# A minibinder against a bleomycin resistance protein

The surface this binder covers is largely hydrophobic: a helix face, proline-containing loops and neighbouring strand residues, with charged side chains around the rim. It belongs to a bleomycin resistance protein from Bacteroidota, possibly a single domain of it.

Target: MLSTVHPKLPSRNLKITKVFYLDKLKFQQFGDEYPDYLMLYRDNIEVHFFEFQDLSITDNYGMIYIRTNEIEKLYEEFKANGVPIHPNGPLSLKPWGMKEFSILDPDMNLLTFGENK

Starting binder, 93 residues: GKFKNAEEAREFILSKLGLTPEEARKILKEEYGVELSDEELDEFLELAGRFAERNSGYKNYEWIFQYMATLLSVFKEAIEDKPANFKDFFFNR

The two are predicted to dock like this:
């Protein structure tokens, strides 16, 4: 029986990733501190980062989909915190019944948030 | 697209945003909490123009400015030693 899955995303600088996710997305740090690995969580979601200083961000296909049951509140929270909403992913109801929006983190990892409506 | 120099990159992004350099400085200070020297402002605007060129699929120049301004704010908070260079972080290849 599998229990959980946690995404692992690249980061060119873990200090910058930490500040963005804690200050803008209101994640918290989890576990021991490692020089090349960062574990963050919010509510029931864990996201991990591995250091990849030479990452070419134009070649980064890191992306995750996060479900929420309060997408409108989350969207307004992110806007109030100064998080730029991806222009190709503004908050909208999709034809398949999901309401979604997207953001890019400092390494151009794509985070899409969705709520089944 | 290729800019001949840093000035062309800065003029490109300023033209697309409809901003003067001083208007951009005011936005960065007031909305993002980042107070830049003349040299830092010129560097930021050059980087924004070059980012827009390299990522031409993102034709929303207001978003480009917001994204890069947010990264600059995070960078300045995260990097205490100041010798680290925002240009190197953003365009490290």
């Amino acid at each position: 029986m599998l229990s959980t899955v946690h995404p692992k995303l690249p980061s060119r600088n873990l200090k910058i990733t930490k500040v963005f996710y804690l200050d803008k997305l209101k994640f918290q740090q989890f576990g021991d501190e490692y020089p090349d690995y960062l574990m963050l969580y919010r509510d029931n979601i864990e996201v991990h980062f591995f250091e990849f200083q030479d990452l070419s961000i134009t070649d980064n296909y890191g992306m995750i989909y996060i479900r929420t049951n309060e997408i409108e509140k989350l969207y307004e929270e992110f806007k109030a915190n100064g998080v730029p909403i991806h222009p190709n992913g503004p908050l909208s109801l999709k034809p398949w019944g999901m309401k979604e929006f997207s953001i890019l983190d400092p390494d151009m990892n794509l985070l899409t948030f969705g709520e089944n409506k | 697209g290729k800019f001949k120099n840093a000035e062309e990159a800065r003029e490109f992004i300023l033209s697309k945003l409809g901003l003067t350099p001083e208007e951009a400085r005011k936005i960065l200070k007031e909305e993002y909490g980042v107070e830049l020297s003349d040299e830092e402002l010129d560097e930021f605007l050059e980087l924004a123009g070059r980012f827009a060129e390299r990522n031409s699929g993102y034709k929303n120049y207001e978003w480009i400015f917001q994204y890069m301004a947010t990264l600059l704010s995070v960078f300045k908070e995260a990097i205490e030693d100041k010798p680290a260079n925002f240009k190197d972080f953003f365009f490290n290849r």

The binder's fourth helix runs from target P87 and L104, past P84, to I16, V19 and F20, while its fifth meets target R12. All structures and binding effects here are computed, not measured. Each step mutates the reference, the best design so far.

## V74->Y

Is V74->Y expected to increase the binder's affinity for the target?

Prediction: No; a large decrease is expected. Binder V74, in the fourth helix, nestles against target I16, V19 and F20. With tyrosine the complex cannot be reliably modelled, perhaps because the ring is too big for this spot. The starting design remains the reference.

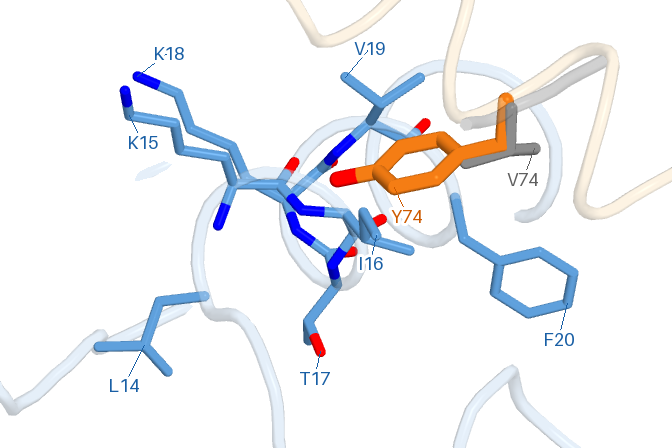
V74->Y overlaid on the earlier pose near target I16, V19 and F20, with the old side chain gray, the new one orange and target residues blue. Here and below, any dashes link polar atoms that lie close in one sampled model; the discussion ignores those that don't recur across predictions.

## F51->W/T70->Y

Tighter or looser binding after F51->W/T70->Y?

Prediction: Much looser. In the reference, the binder's third helix touches target M108 through F51, and its fourth touches target P84 through T70. The variant has no dependable pose. Both side chains grow, so crowding is plausible, but neither can be singled out. Both mutations are dropped.

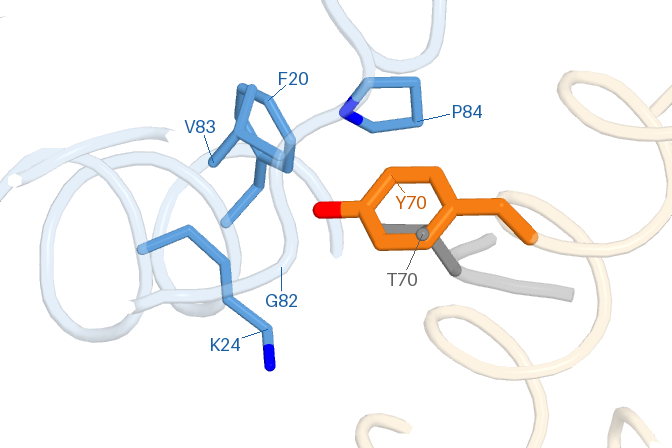
T70->Y near target G82, V83 and P84.

## Y58->I/Y67->H

Would you expect Y58->I/Y67->H to loosen the binder's hold?

Prediction: Yes, it loosens greatly. Binder loop residue Y58 lies against target H86, L104 and M108. Binder Y67, in the fourth helix, contacts target L104 and hydrogen-bonds to the D105 backbone. Their smaller replacements only graze the target, and new contacts from binder W63 to target P84 and I85 apparently cannot compensate. The reference stands.

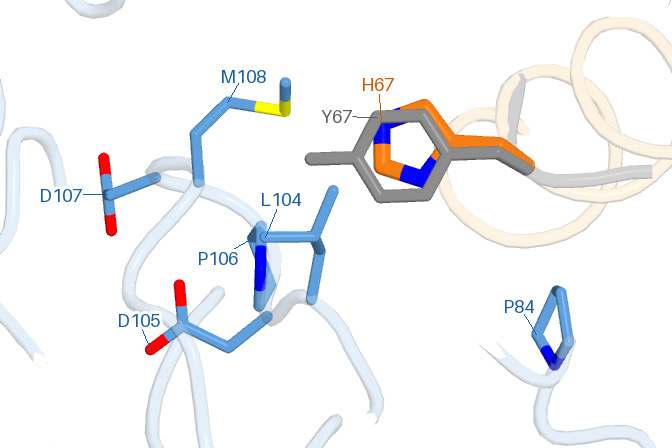
Y67->H near target P84, L104, D105 and M108.

## W63->Y/F90->Y

Is the W63->Y/F90->Y variant better, worse or tied?

Prediction: Far worse. At binder position 63, in the fourth helix, tyrosine keeps tryptophan's contact with target P87 but loses L104. Binder position 90, in the fifth, retains its backbone hydrogen bond to target R12. The smaller ring at 63 is the likelier cause, though it is not tested alone. Neither mutation is kept.

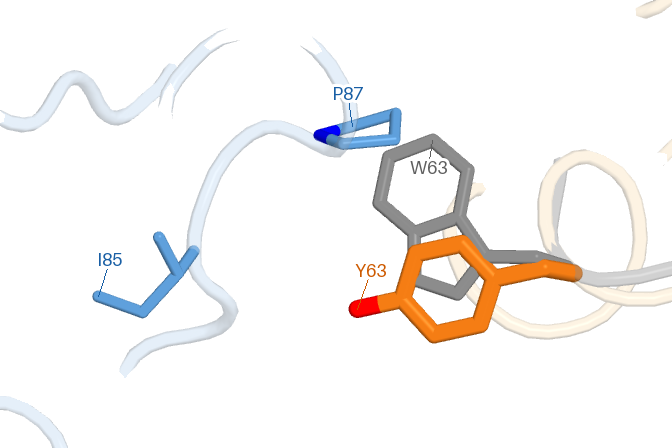
W63->Y near target I85 and P87, with the old binder overlaid on the new pose.

## V74->F

Should V74->F raise the affinity for the target?

Prediction: No; a steep decrease is expected, and the reference stays. Like tyrosine, phenylalanine yields no trustworthy pose where valine fits against target I16, V19 and F20. Since this ring has no hydroxyl, bulk seems the shared problem.

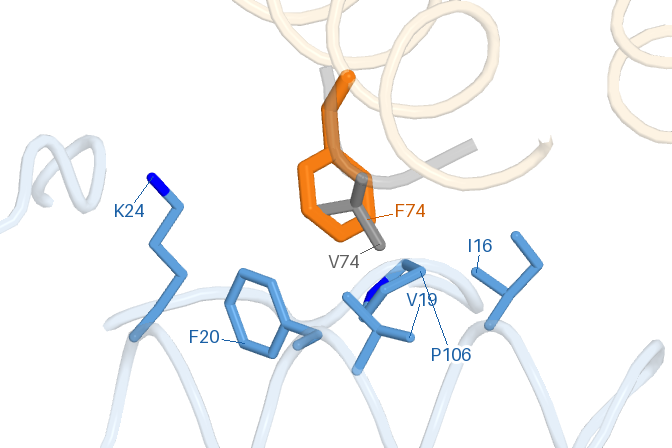
V74->F near target I16, V19 and F20.

## F89->Y

Does F89->Y make binding tighter or looser?

Prediction: Tighter, and this variant becomes the reference. Binder F89, in the fifth helix, rests against target R12, N13 and I16, with a backbone hydrogen bond to R12. Tyrosine preserves all this and adds another hydrogen bond to R12. Elsewhere, binder R54 reaches target T58 and binder N92 reaches target R12. A ring with a polar tip plausibly suits this partly polar edge.

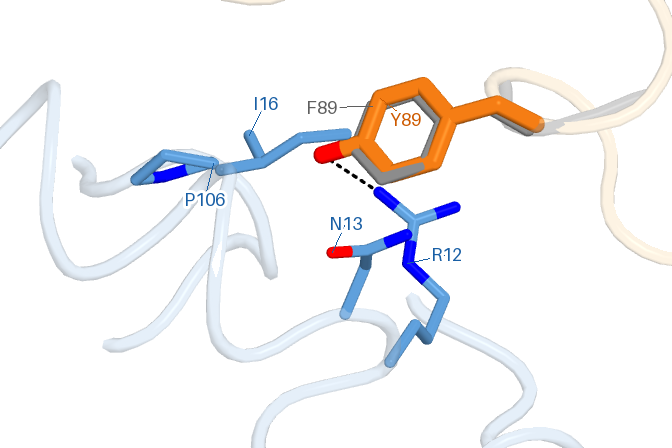
F89->Y near target R12, N13, I16 and P106.

## F51->M/N92->Q

Would you expect F51->M/N92->Q to weaken the hold on the target?

Prediction: Yes, it loosens. Binder M51 still meets target M108. Near the binder's end, N92 touches target R12 and hydrogen-bonds to the Q53 and L55 backbones, whereas the longer glutamine merely brushes them. Binder Y58 also loses target L104 and M108, although binder Y67 and Y89 gain contacts. Either mutation could be responsible, and both are discarded.

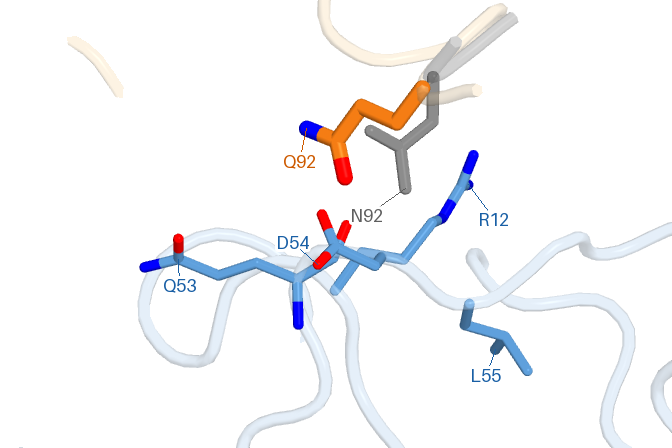
N92->Q near target R12, Q53, D54 and L55.

## Y67->H

Better, worse or a tie for Y67->H alone?

Prediction: Far worse, so tyrosine stays. Histidine gives up both the contact with target L104 and the hydrogen bond to the D105 backbone, probably because it is shorter and more polar. This mutation could therefore account for the earlier loss with Y58->I/Y67->H, though that does not clear isoleucine.

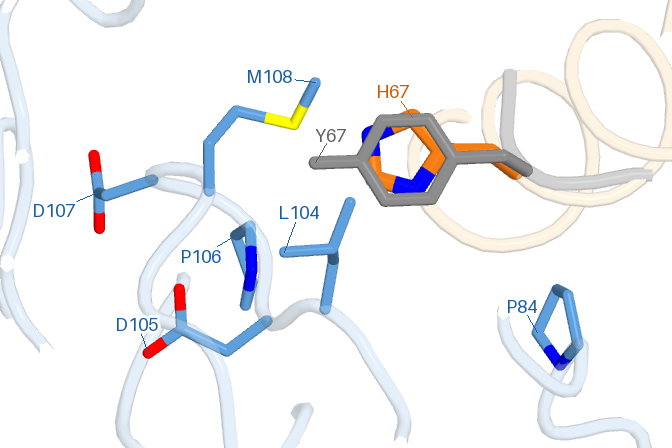
Y67->H near target L104, D105 and P106.

## N60->D/I79->M

Is N60->D/I79->M expected to increase affinity?

Prediction: Yes, an increase is expected, and both mutations join the reference. Binder loop position 60 touches target P87 before and after. In the fourth helix, M79 keeps isoleucine's contact with target I16 but loses K15. Binder Y58 gains target P87, while binder K82 comes near the like-charged target K15. These mixed shifts do not clearly explain the gain.

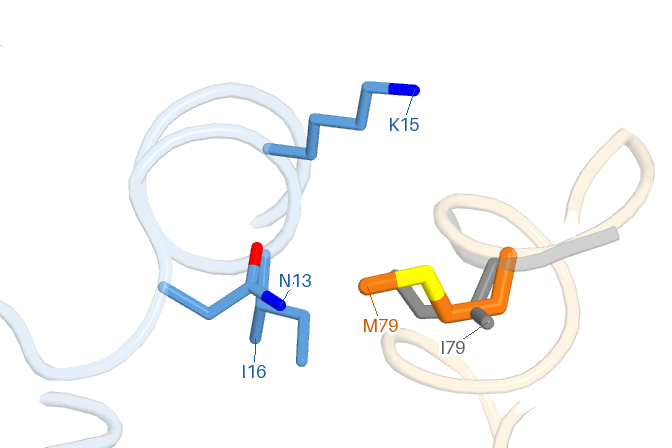
I79->M near target N13, K15 and I16.

## F51->M/Y67->T

Tighter or looser with F51->M/Y67->T?

Prediction: Much looser, and the variant is set aside. No reliable pose emerges to compare with the reference, where F51 meets target M108 and Y67 meets target L104 and D105. Threonine is presumably too short to replace tyrosine, echoing histidine, but methionine may contribute too.

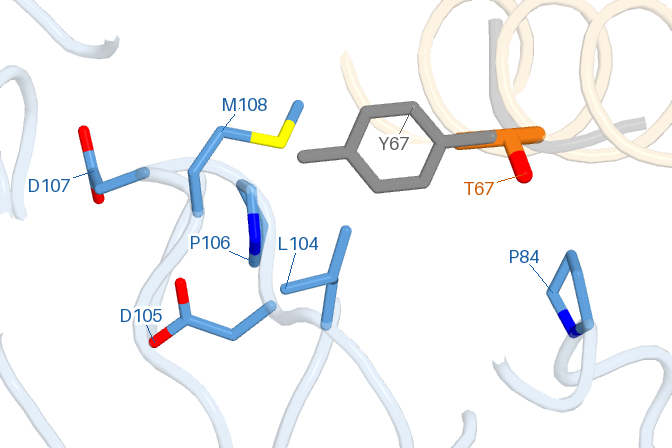
Y67->T near target L104, D105 and P106.

## F44->A/R93->N

Would you expect F44->A/R93->N to loosen the binder's grip?

Prediction: No, it tightens it, giving a new reference. Neither binder position 44, in the third helix, nor the terminal position 93 has a lasting target contact before or after. Elsewhere, binder Y67 gains target P84, L71 gains target F20, and T70 hydrogen-bonds to the target G82 backbone, while Y58 loses target P87. The fourth helix may settle differently, but the contacts do not reveal why, or which mutation matters.

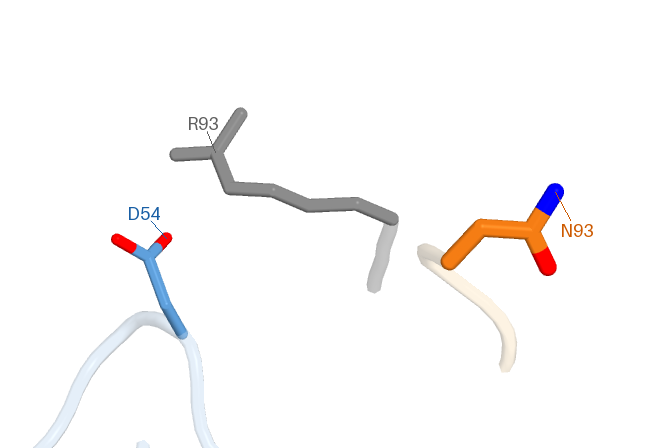
R93->N near target D54.

## Y58->W/L71->F

How would you tag Y58->W/L71->F: better, worse or tie?

Prediction: Worse, leaving the reference unchanged. Binder W58 keeps target L104 and M108 but loses H86, to which tyrosine hydrogen-bonds. In the fourth helix, F71 retains leucine's contacts with target F20 and P106 and adds D105. Despite other gains, binder V74 loses target I16 and K24, and binder Y67 loses target P84. The larger side chains may be displacing their neighbours.

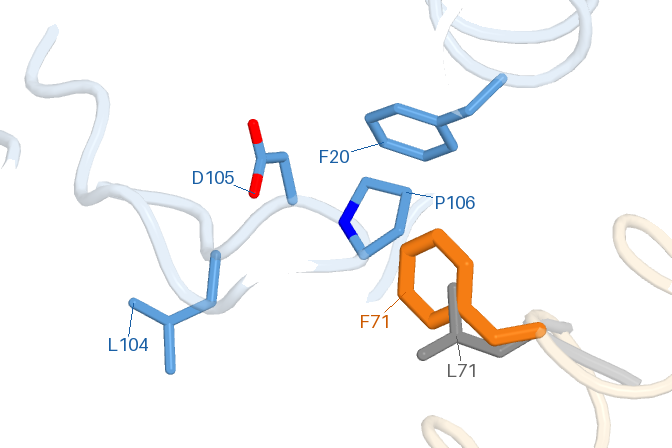
L71->F near target F20, D105 and P106.

## F51->Y/W63->N

Is higher affinity expected from F51->Y/W63->N?

Prediction: No; a large decrease is expected, and neither mutation is retained. The variant cannot be placed with confidence. In the reference, W63 covers target P84, H86, P87 and L104 and hydrogen-bonds to the I85 backbone. Small, polar asparagine is unlikely to do all that, though the new hydroxyl at binder position 51, beside target M108, may also matter.

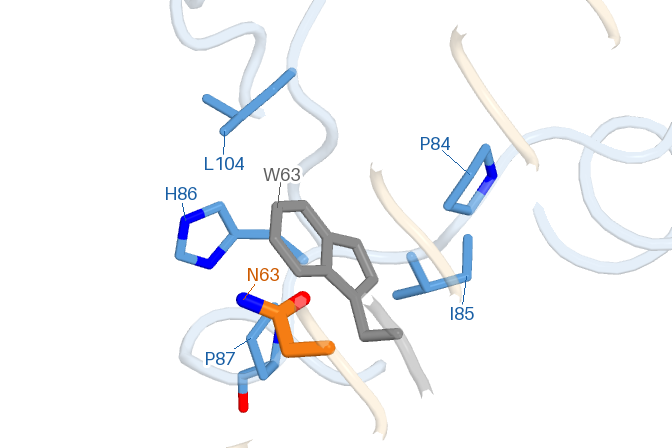
W63->N overlaid on the earlier pose near target P84, I85, H86, P87 and L104.

## Y58->W

Tighter or looser binding after Y58->W by itself?

Prediction: Looser, so the reference holds. Tryptophan touches target H86, L104 and M108, as tyrosine does, but lacks the hydrogen bond to H86. Binder F51, W63 and Y67 also lose target M108, H86 and P84, respectively. Extra ring area seems a poor trade for tyrosine's fit, even without L71->F.

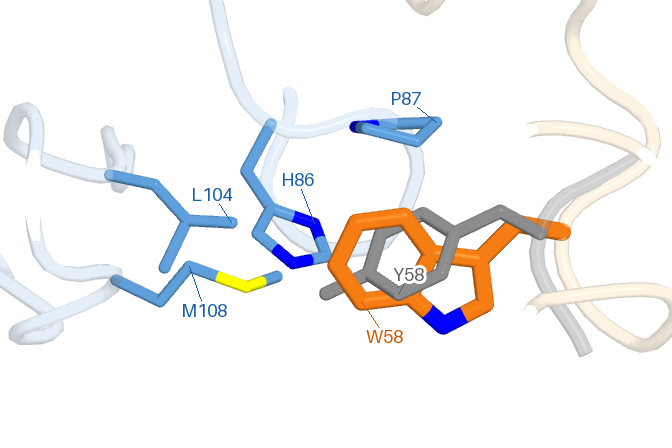
Y58->W near target H86, L104 and M108.

## Y58->E

Would you expect Y58->E to loosen the hold?

Prediction: Yes, it loosens, and the mutation is rejected. Glutamate only skims target H86, P87 and N88, abandoning L104 and M108, and binder W63 loses its hydrogen bond to target I85. A charged side chain is probably a poor partner for that hydrophobic pair. Together with tryptophan, this suggests the site prefers both tyrosine's ring and its hydroxyl.

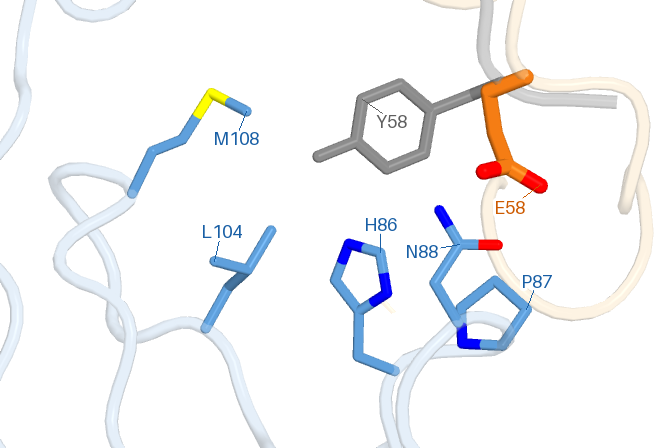
Y58->E near target H86, P87, N88, L104 and M108.

## W63->M/Q66->N

Better, worse or tie for W63->M/Q66->N?

Prediction: Far worse, with no credible pose, so the reference remains. Methionine is hydrophobic but lacks the flat ring and hydrogen-bond donor that W63 offers the target loop around I85. Asparagine shortens binder Q66, a fourth-helix residue touching target P84. Either loss could matter.

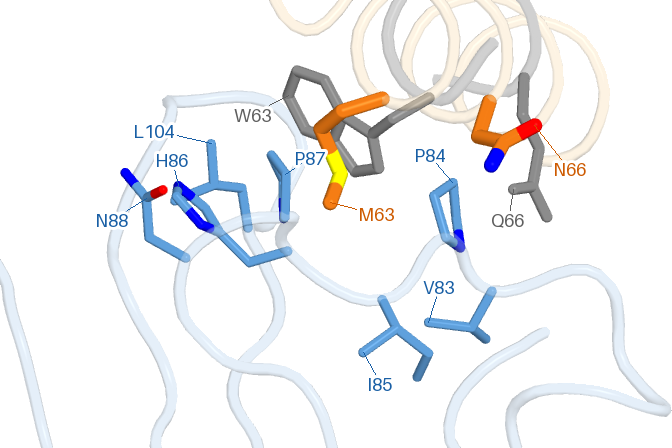
W63->M/Q66->N overlaid on the earlier pose near target P84, I85, H86, P87 and L104.

## What this target wants

The best design carries F44->A/N60->D/I79->M/F89->Y/R93->N. It has a confidently modelled interface and is predicted to bind far better than the start.

Final binder: GKFKNAEEAREFILSKLGLTPEEARKILKEEYGVELSDEELDEALELAGRFAERNSGYKDYEWIFQYMATLLSVFKEAMEDKPANFKDYFFNN

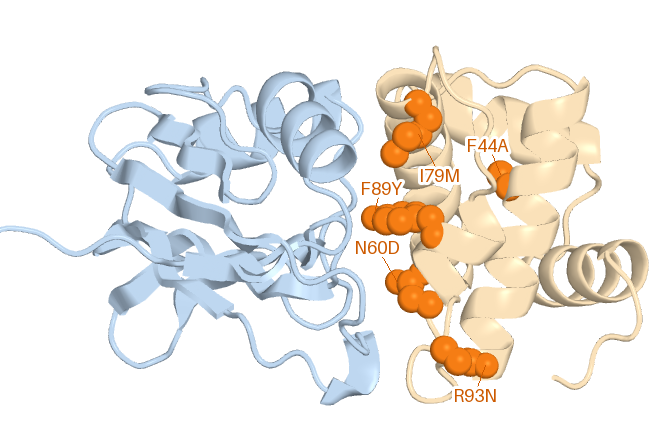
The final complex, with the target pale blue, the binder pale orange and side chains that differ from the start as orange spheres.

The predictions favor aromatic side chains that also hydrogen-bond: binder Y58 at target H86, L104 and M108, and binder Y67 at target L104 and the D105 backbone. Binder W63 appears to play a similar role along the target's P84 to P87 loop, although it is only ever replaced alongside another mutation. The same caveat applies to keeping binder F51, Q66, T70, L71 and N92.

Against target I16, V19 and F20, the predictions favor a compact hydrophobic residue, valine, at binder position 74. Tyrosine is preferred to phenylalanine at binder position 89, though the final model shows it touching only target N13 and I16, with binder F90 supplying the backbone hydrogen bond to target R12. Binder D60 with M79, and A44 with N93, are supported only as pairs.

The changes to avoid, on these predictions, are aromatic rings at binder position 74, shorter side chains at 67, tryptophan or glutamate at 58, and probably any loss of the tryptophan at 63.